How does a small protein grip a surface that mixes exposed backbone, which needs hydrogen-bond partners, with greasy side chains, which need cover from water? That is the problem at this site on a leucine-rich repeat protein from Ruminococcus. The 70-residue minibinder meets it with one strand and two helices.

Target sequence: MCTPHFEIQNGVLTKCRMSGVEENVTVTIPDGVTSIGKDAFGGCDALKSITIPDSVISIGDKVFAGCTTLENITIPNGVINIENYAFAGCNSLQSINVSEGNSNYLSCGGVLFDKSKSVLIKYPEGEKDTSYIIPDGVTSIGDFAFMYCISLKSITIPENVTSDEVTVTVKVNPIAMKMWALKYSRHIKVIFPQSLVDEIKDDIDFAKKNYE

Starting binder: NDSNAYVTFKANLPGTDLSEIAEPTGESPEEIIEEIEAIDDDTEEEIQKEIELLDDLLYELVLEYRRSRQ

Computed backbone of the complex, before any changes:
Amino acid sequence: MCTPHFEIQNGVLTKCRMSGVEENVTVTIPDGVTSIGKDAFGGCDALKSITIPDSVISIGDKVFAGCTTLENITIPNGVINIENYAFAGCNSLQSINVSEGNSNYLSCGGVLFDKSKSVLIKYPEGEKDTSYIIPDGVTSIGDFAFMYCISLKSITIPENVTSDEVTVTVKVNPIAMKMWALKYSRHIKVIFPQSLVDEIKDDIDFAKKNYE
Amino acid sequence: NDSNAYVTFKANLPGTDLSEIAEPTGESPEEIIEEIEAIDDDTEEEIQKEIELLDDLLYELVLEYRRSRQ
């Protein structure tokens, strides 16, 4: 039997602990929580479903990181800020939904956008489609939008994208990509997979030290 | 070490001068991506070929960008 224990300080949910946890847990965050703190549900492997109350204004960094059984989530009306990596490693997440009254975010086909649908924020990692057509009007793609989206093989960018950046996904040897990205490090930013991003960061940090 | 991975990158196209590194291929970026993805050998020779195709890809992306700005 799963009994969630919430650690809450001044309206901030800092941690949810699931003592005696099995699988397929449903959690309701208490009314009155205004912020879900960094890592609050980090690594909650049994979390299948969660209800976030309208009192929540902010979803912090890595809040649902590694919630591998979470299948969908609804961003409620009150949320104005979702930090980076909030959904990282949610590899069963098929849809990120947004309540109709939310003024800051929009969901289209389960994909998270800003309200004006000009910024694609996060493609759900559990979506099994192998191709995706980015909607007309999108001008910016978030740095982590396609992180861990391993089923996708192609992304179509509409003609009306006016960004000075283009985003490309290609299946390639990581050694080749790393060498190439370092060669063009002033112009190329690898954003996925994270292991390759980390390797490039480490190499750049070492290279910087050579000139210090 | 032998497995290819789906890699996503952003390319900042203004100010990129890649004309001395690659030449026009007559291929679309999509066609070049298909060529890259067809390589599944881990040899040093195939890695170098992937790098050359990535150069071609960047070149054709810059060309498309410049045409779209006209």

Every structure and outcome here is a computer model's judgment, not a measurement. Residues numbered up to 70 below are the binder's; higher numbers are the target's.

Where does the S3W, L54K, L58W variant land relative to the start? S3 grazes target P174, while in the second helix L54 rests on M177 and W180, and L58 on W180, Y184 and I188.

Prediction: Far below it. The model cannot place the binder reliably. Burying a charge and crowding the helix face are plausible causes, though neither is isolated.

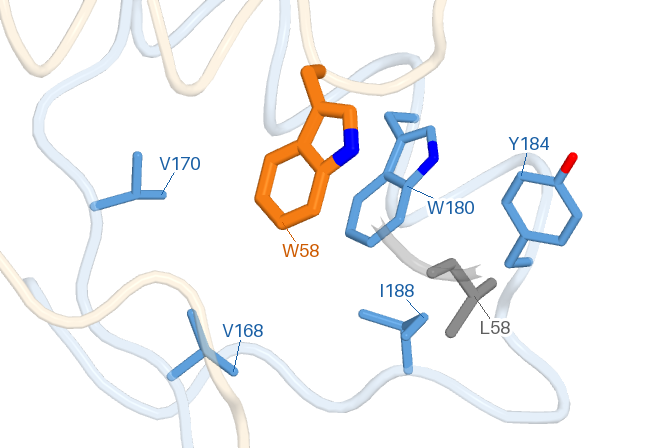
L58W overlaid on the earlier pose, with the old side chain gray, the new one orange, and target residues including W180, Y184 and I188 blue. These views use one predicted model apiece and draw its polar contacts as dashes; the discussion ignores those that don't recur across predictions.

Do V7T, L54A and L57Y improve predicted binding? On the strand, V7 nestles among target V172, M177, P193 and L196; L54 covers M177 and W180, and L57 brushes V168.

Prediction: No, it declines sharply, and no dependable pose emerges. Threonine and alanine may offer too little hydrophobic surface around M177.

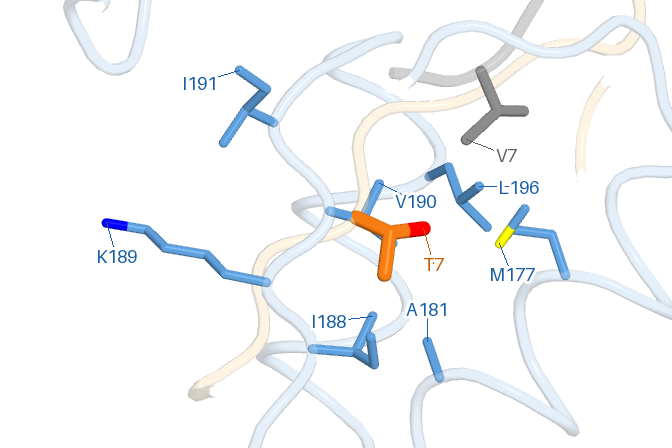
V7T overlaid on the earlier pose, near target M177, V190 and L196.

Is the T16S, I21N, E37F variant expected to bind better or worse? In the loop, T16 skims target H187 and I21 touches Y184. E37, in the first helix, meets V170 and K171 and hydrogen-bonds to the latter's backbone.

Prediction: Much worse. The binder's placement becomes uncertain, perhaps because a greasy contact and a hydrogen-bonding group are removed together.

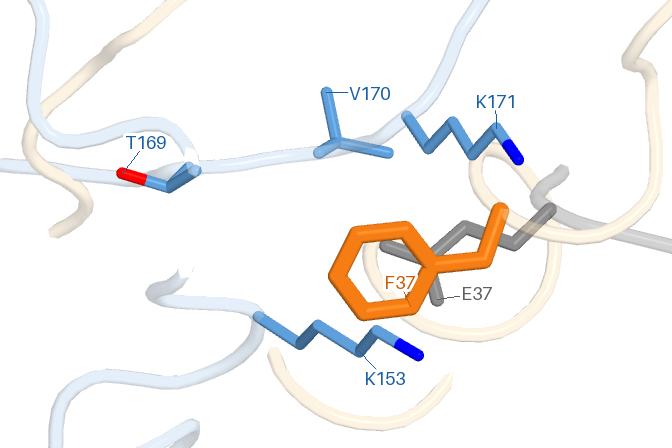
E37F overlaid on the earlier pose, beside target K153, V170 and K171.

Do the strand swaps A5L and K10L make a better binder in the model? A5 pairs with the backbone of target V172; K10 pairs with K189 and touches E165 and I191.

Prediction: No, it is about the same, so the starting design stays. Both pairings survive, L5 reaches P174, and L10 lies against T167, K189 and I191. These positions seem tolerant because their hydrogen bonds come from the backbone.

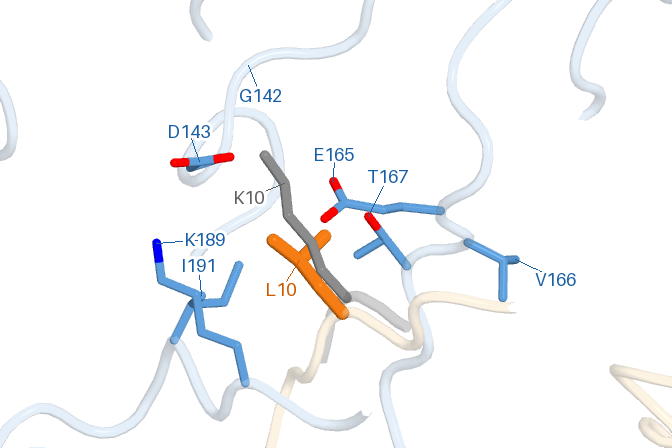
K10L among target E165, T167, K189 and I191.

Is the L18V, E50I variant a better predicted binder than the start? Loop residue L18 has no lasting target contact. E50, in the second helix, touches V172, N173 and A176 and hydrogen-bonds to the N173 backbone.

Prediction: No, they are on par, and neither swap is kept. V18 makes no steady contact and I50 retains only A176, suggesting that the glutamate's hydrogen bond is dispensable.

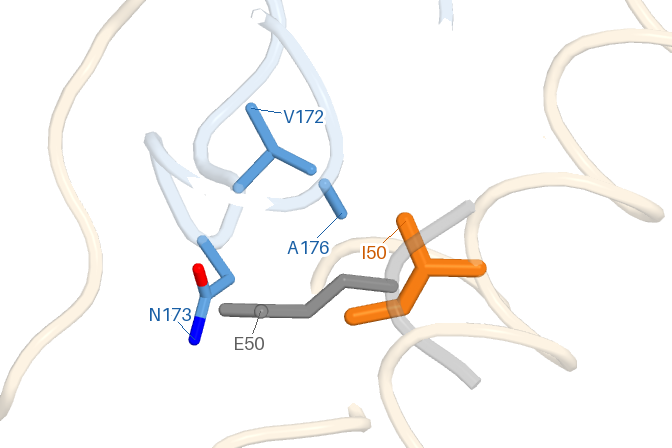
E50I beside target V172, N173 and A176.

Where do N1D and L54F place the design? The binder's N1 has no steady partner, and L54 sits against target M177 and W180.

Prediction: Below the start. D1 grazes K171 and F54 adds V170 and V172, but binder I33 loses V170 and I47 loses I175. The larger ring may gain its contacts by displacing its neighbours.

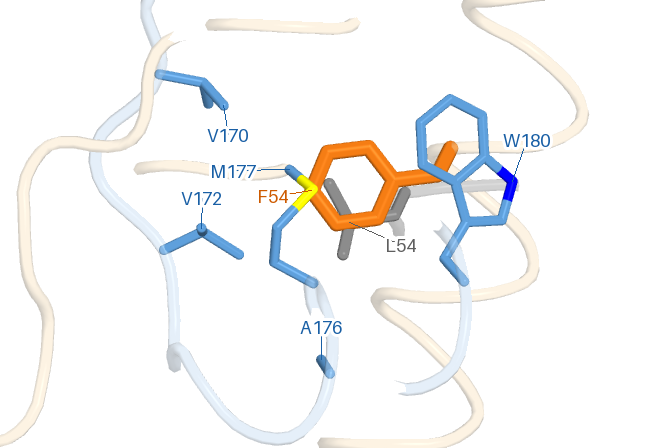
L54F among target V170, V172, M177 and W180.

Does modelled binding improve with T16I and E50D? T16 only just reaches target H187, while E50 contacts V172, N173 and A176.

Prediction: Yes, and both swaps are carried forward in the best design so far. I16 settles against H187; D50 keeps V172 and A176 but releases N173. Fuller packing on the histidine ring could explain the gain, although the swaps are not tested separately.

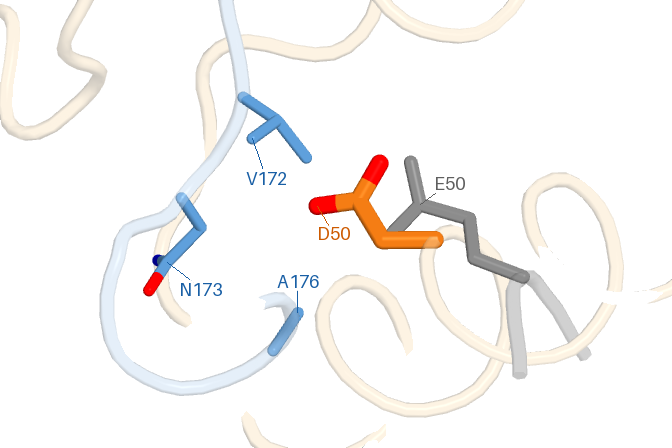
E50D next to target V172, N173 and A176.

Should we expect better or worse binding from T8H, E20W and D55V? Strand residue T8 hydrogen-bonds to target T169, and loop residue E20 brushes Y184. D55, in the second helix, hydrogen-bonds to W180 and Y184 and forms a salt bridge with K183.

Prediction: Far worse than the best design so far, with no trustworthy pose. Valine cannot replace the aspartate's polar bonds, a likely cost, and the bulkier histidine and tryptophan may also interfere.

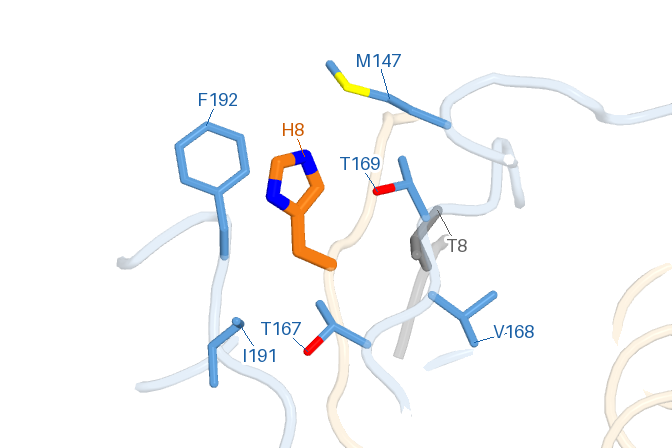
T8H near target T169, I191 and F192.

Do A5T, A11L and D50Y make this a better predicted binder? The two strand alanines pair with the backbones of target V172 and V166, and D50 touches V172 and A176.

Prediction: No, it is little different, and the swaps are dropped. T5 adds P174, L11 leans on V166 and H187, and Y50 reaches N173. Binder K10 loses a salt bridge to E165, which may offset the extra packing.

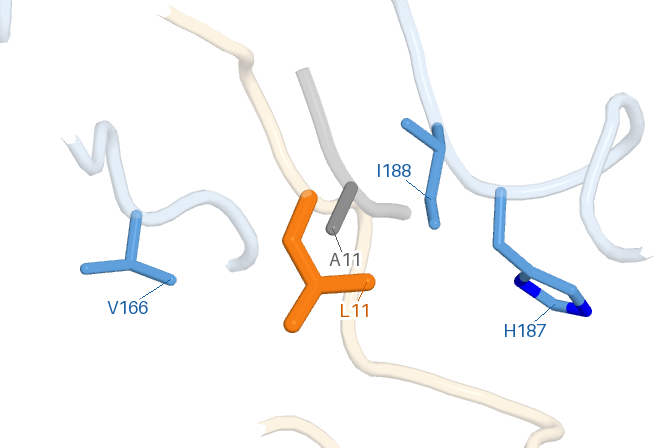
A11L beside target V166, H187 and I188.

Is the I16S, I33L variant computed to outbind the best design so far? I16 rests on target H187, and I33, in the first helix, on V170.

Prediction: No, it is poorer. S16 lets go of H187, L33 still meets V170, and binder L61 loses V166. This fits a useful role for isoleucine at 16, though the altered shape at 33 could also matter.

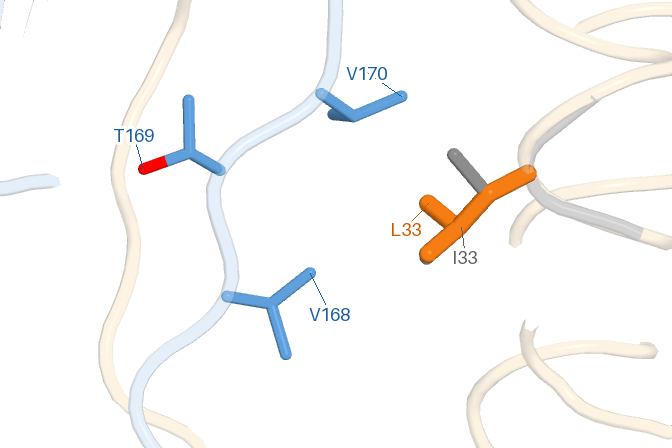
I33L near target V168 and V170, with the old binder overlaid on the new pose.

Where does the F9M, I36R variant land against the best design so far? From the strand, F9 reaches target V168, M177, W180, I188 and V190; from the first helix, I36 covers V170 and V172.

Prediction: Below it. M9 keeps its backbone pairing but loses side-chain contact with V168 and V190. R36 finds no stable partner, and binder I33 and E37 slip off V170. Both swaps probably leave hydrophobic surface less well covered.

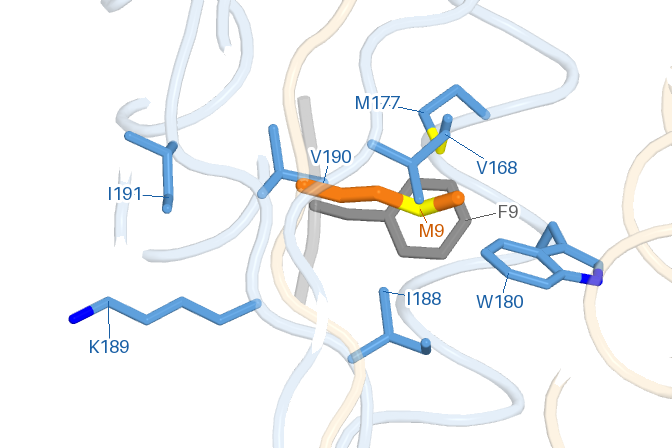
F9M among target V168, M177, W180, I188 and V190.

Do V7W, F9W and L58W improve computed binding? V7 and F9 occupy the hydrophobic patch around target M177, and L58 lies against W180 and Y184.

Prediction: No, it falls steeply. The tryptophans keep the old contacts, with W7 adding P174 and W58 adding H187 and I188. Yet binder N4, E37 and L61 each lose an interaction. Crowding is a possible cause, but the contacts alone do not explain so large a drop.

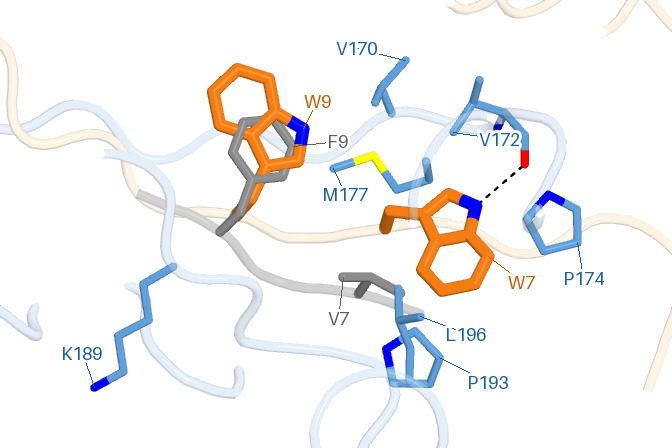
V7W and F9W with target V172, P174, M177, P193 and L196.

Is predicted binding better or worse with V7I and K10I? V7 touches target V172, M177, P193 and L196. K10 now forms salt bridges with D143 and E165 and rests on I191.

Prediction: Better, and both swaps join the best design so far. I7 keeps the valine's partners and adds P174, while I10 gives up the salt bridges and lies against E165 and I191. One extra carbon at 7 may fill the pocket while preserving the branched shape that suits a strand, though I10 could share the credit.

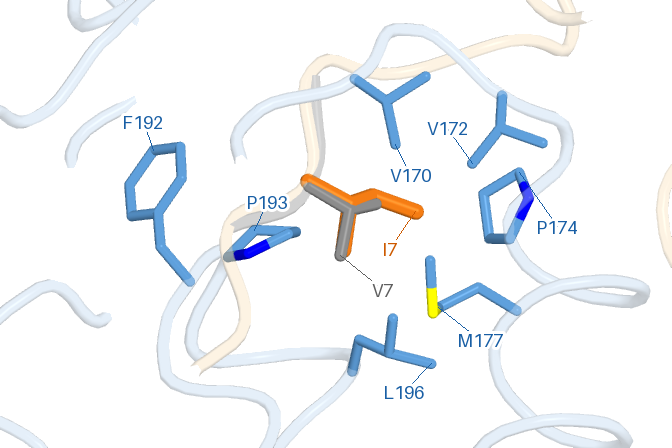
V7I among target V172, P174, M177 and L196, with the old binder overlaid on the new pose.

Do N12A, D41A and D50Q make a better binder in the model? N12 ends the strand, touching target E165 and bonding to H187 through its backbone. Loop residue D41 meets N173, and D50 touches V172 and A176.

Prediction: Yes, they do, and all three are kept. Both alanines preserve their backbone hydrogen bonds, and A12 also nestles against H187. Q50 trades A176 for a bond to the N173 backbone. E50 makes that bond too, so the contacts do not clearly explain the gain.

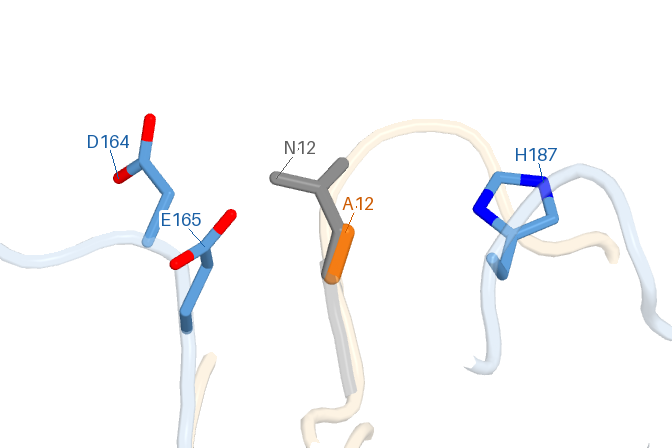
N12A near target D164, E165 and H187, with the old binder overlaid on the new pose.

Is the T8I, E37F variant a better predicted binder than the best design so far? T8 hydrogen-bonds to target T169. E37 bonds to the K171 backbone and here also forms a salt bridge with K153.

Prediction: No, it is much poorer. I8 gains packing that includes I155 and I157, and F37 still touches V170 and K171, but those polar bonds vanish and binder I33 and I36 leave V170. Added grease apparently cannot make up for these losses.

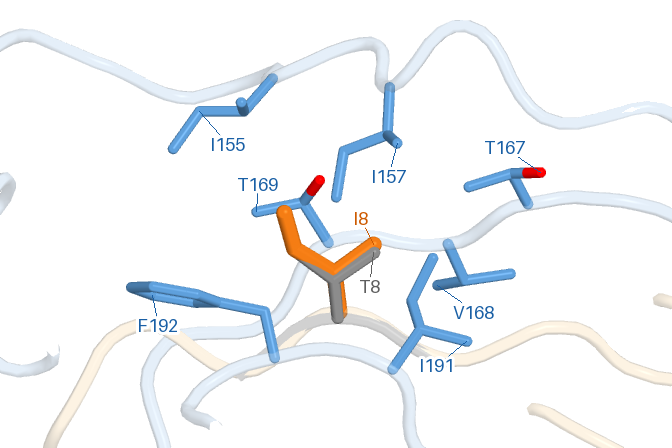
T8I among target I155, I157, T169 and F192, with the old binder overlaid on the new pose.

The best design overall carries V7I, K10I, N12A, T16I, D41A and E50Q. It ranks far above the start, and its interface is predicted with confidence.

Final binder: NDSNAYITFIAALPGIDLSEIAEPTGESPEEIIEEIEAIDADTEEEIQKQIELLDDLLYELVLEYRRSRQ

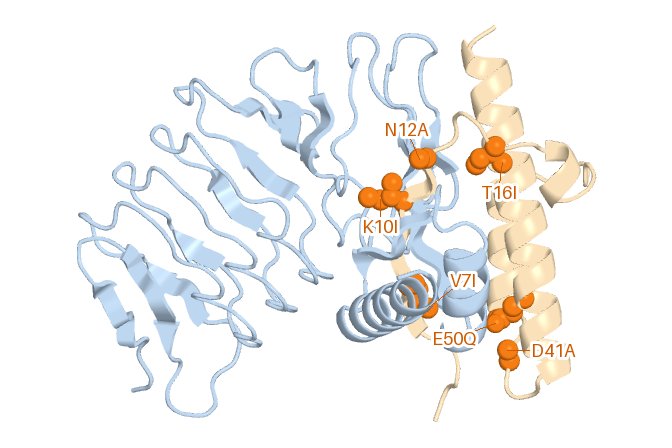
The whole final complex, with the target pale blue, the binder pale orange, and side chains that differ from the start as orange spheres.

The predictions favor a binder whose strand, positions 5 to 12, pairs with the target's backbone and sets well-fitted hydrophobic side chains around target M177: isoleucine at 7 and phenylalanine at 9. They also favor leucines at 54 and 58 against W180, isoleucines at 33 and 36 over V170, and isoleucine at 16 against H187. Binder T8, E37 and D55 supply polar bonds that appear worth keeping, while positions 5, 10, 11 and 50 accept more variety.

Because the swaps come in groups, these preferences are inferences. They argue against putting charges into the hydrophobic patch, shrinking its side chains, forcing large rings into positions 7, 54 or 58, and trading the polar groups at 8, 37 and 55 for grease.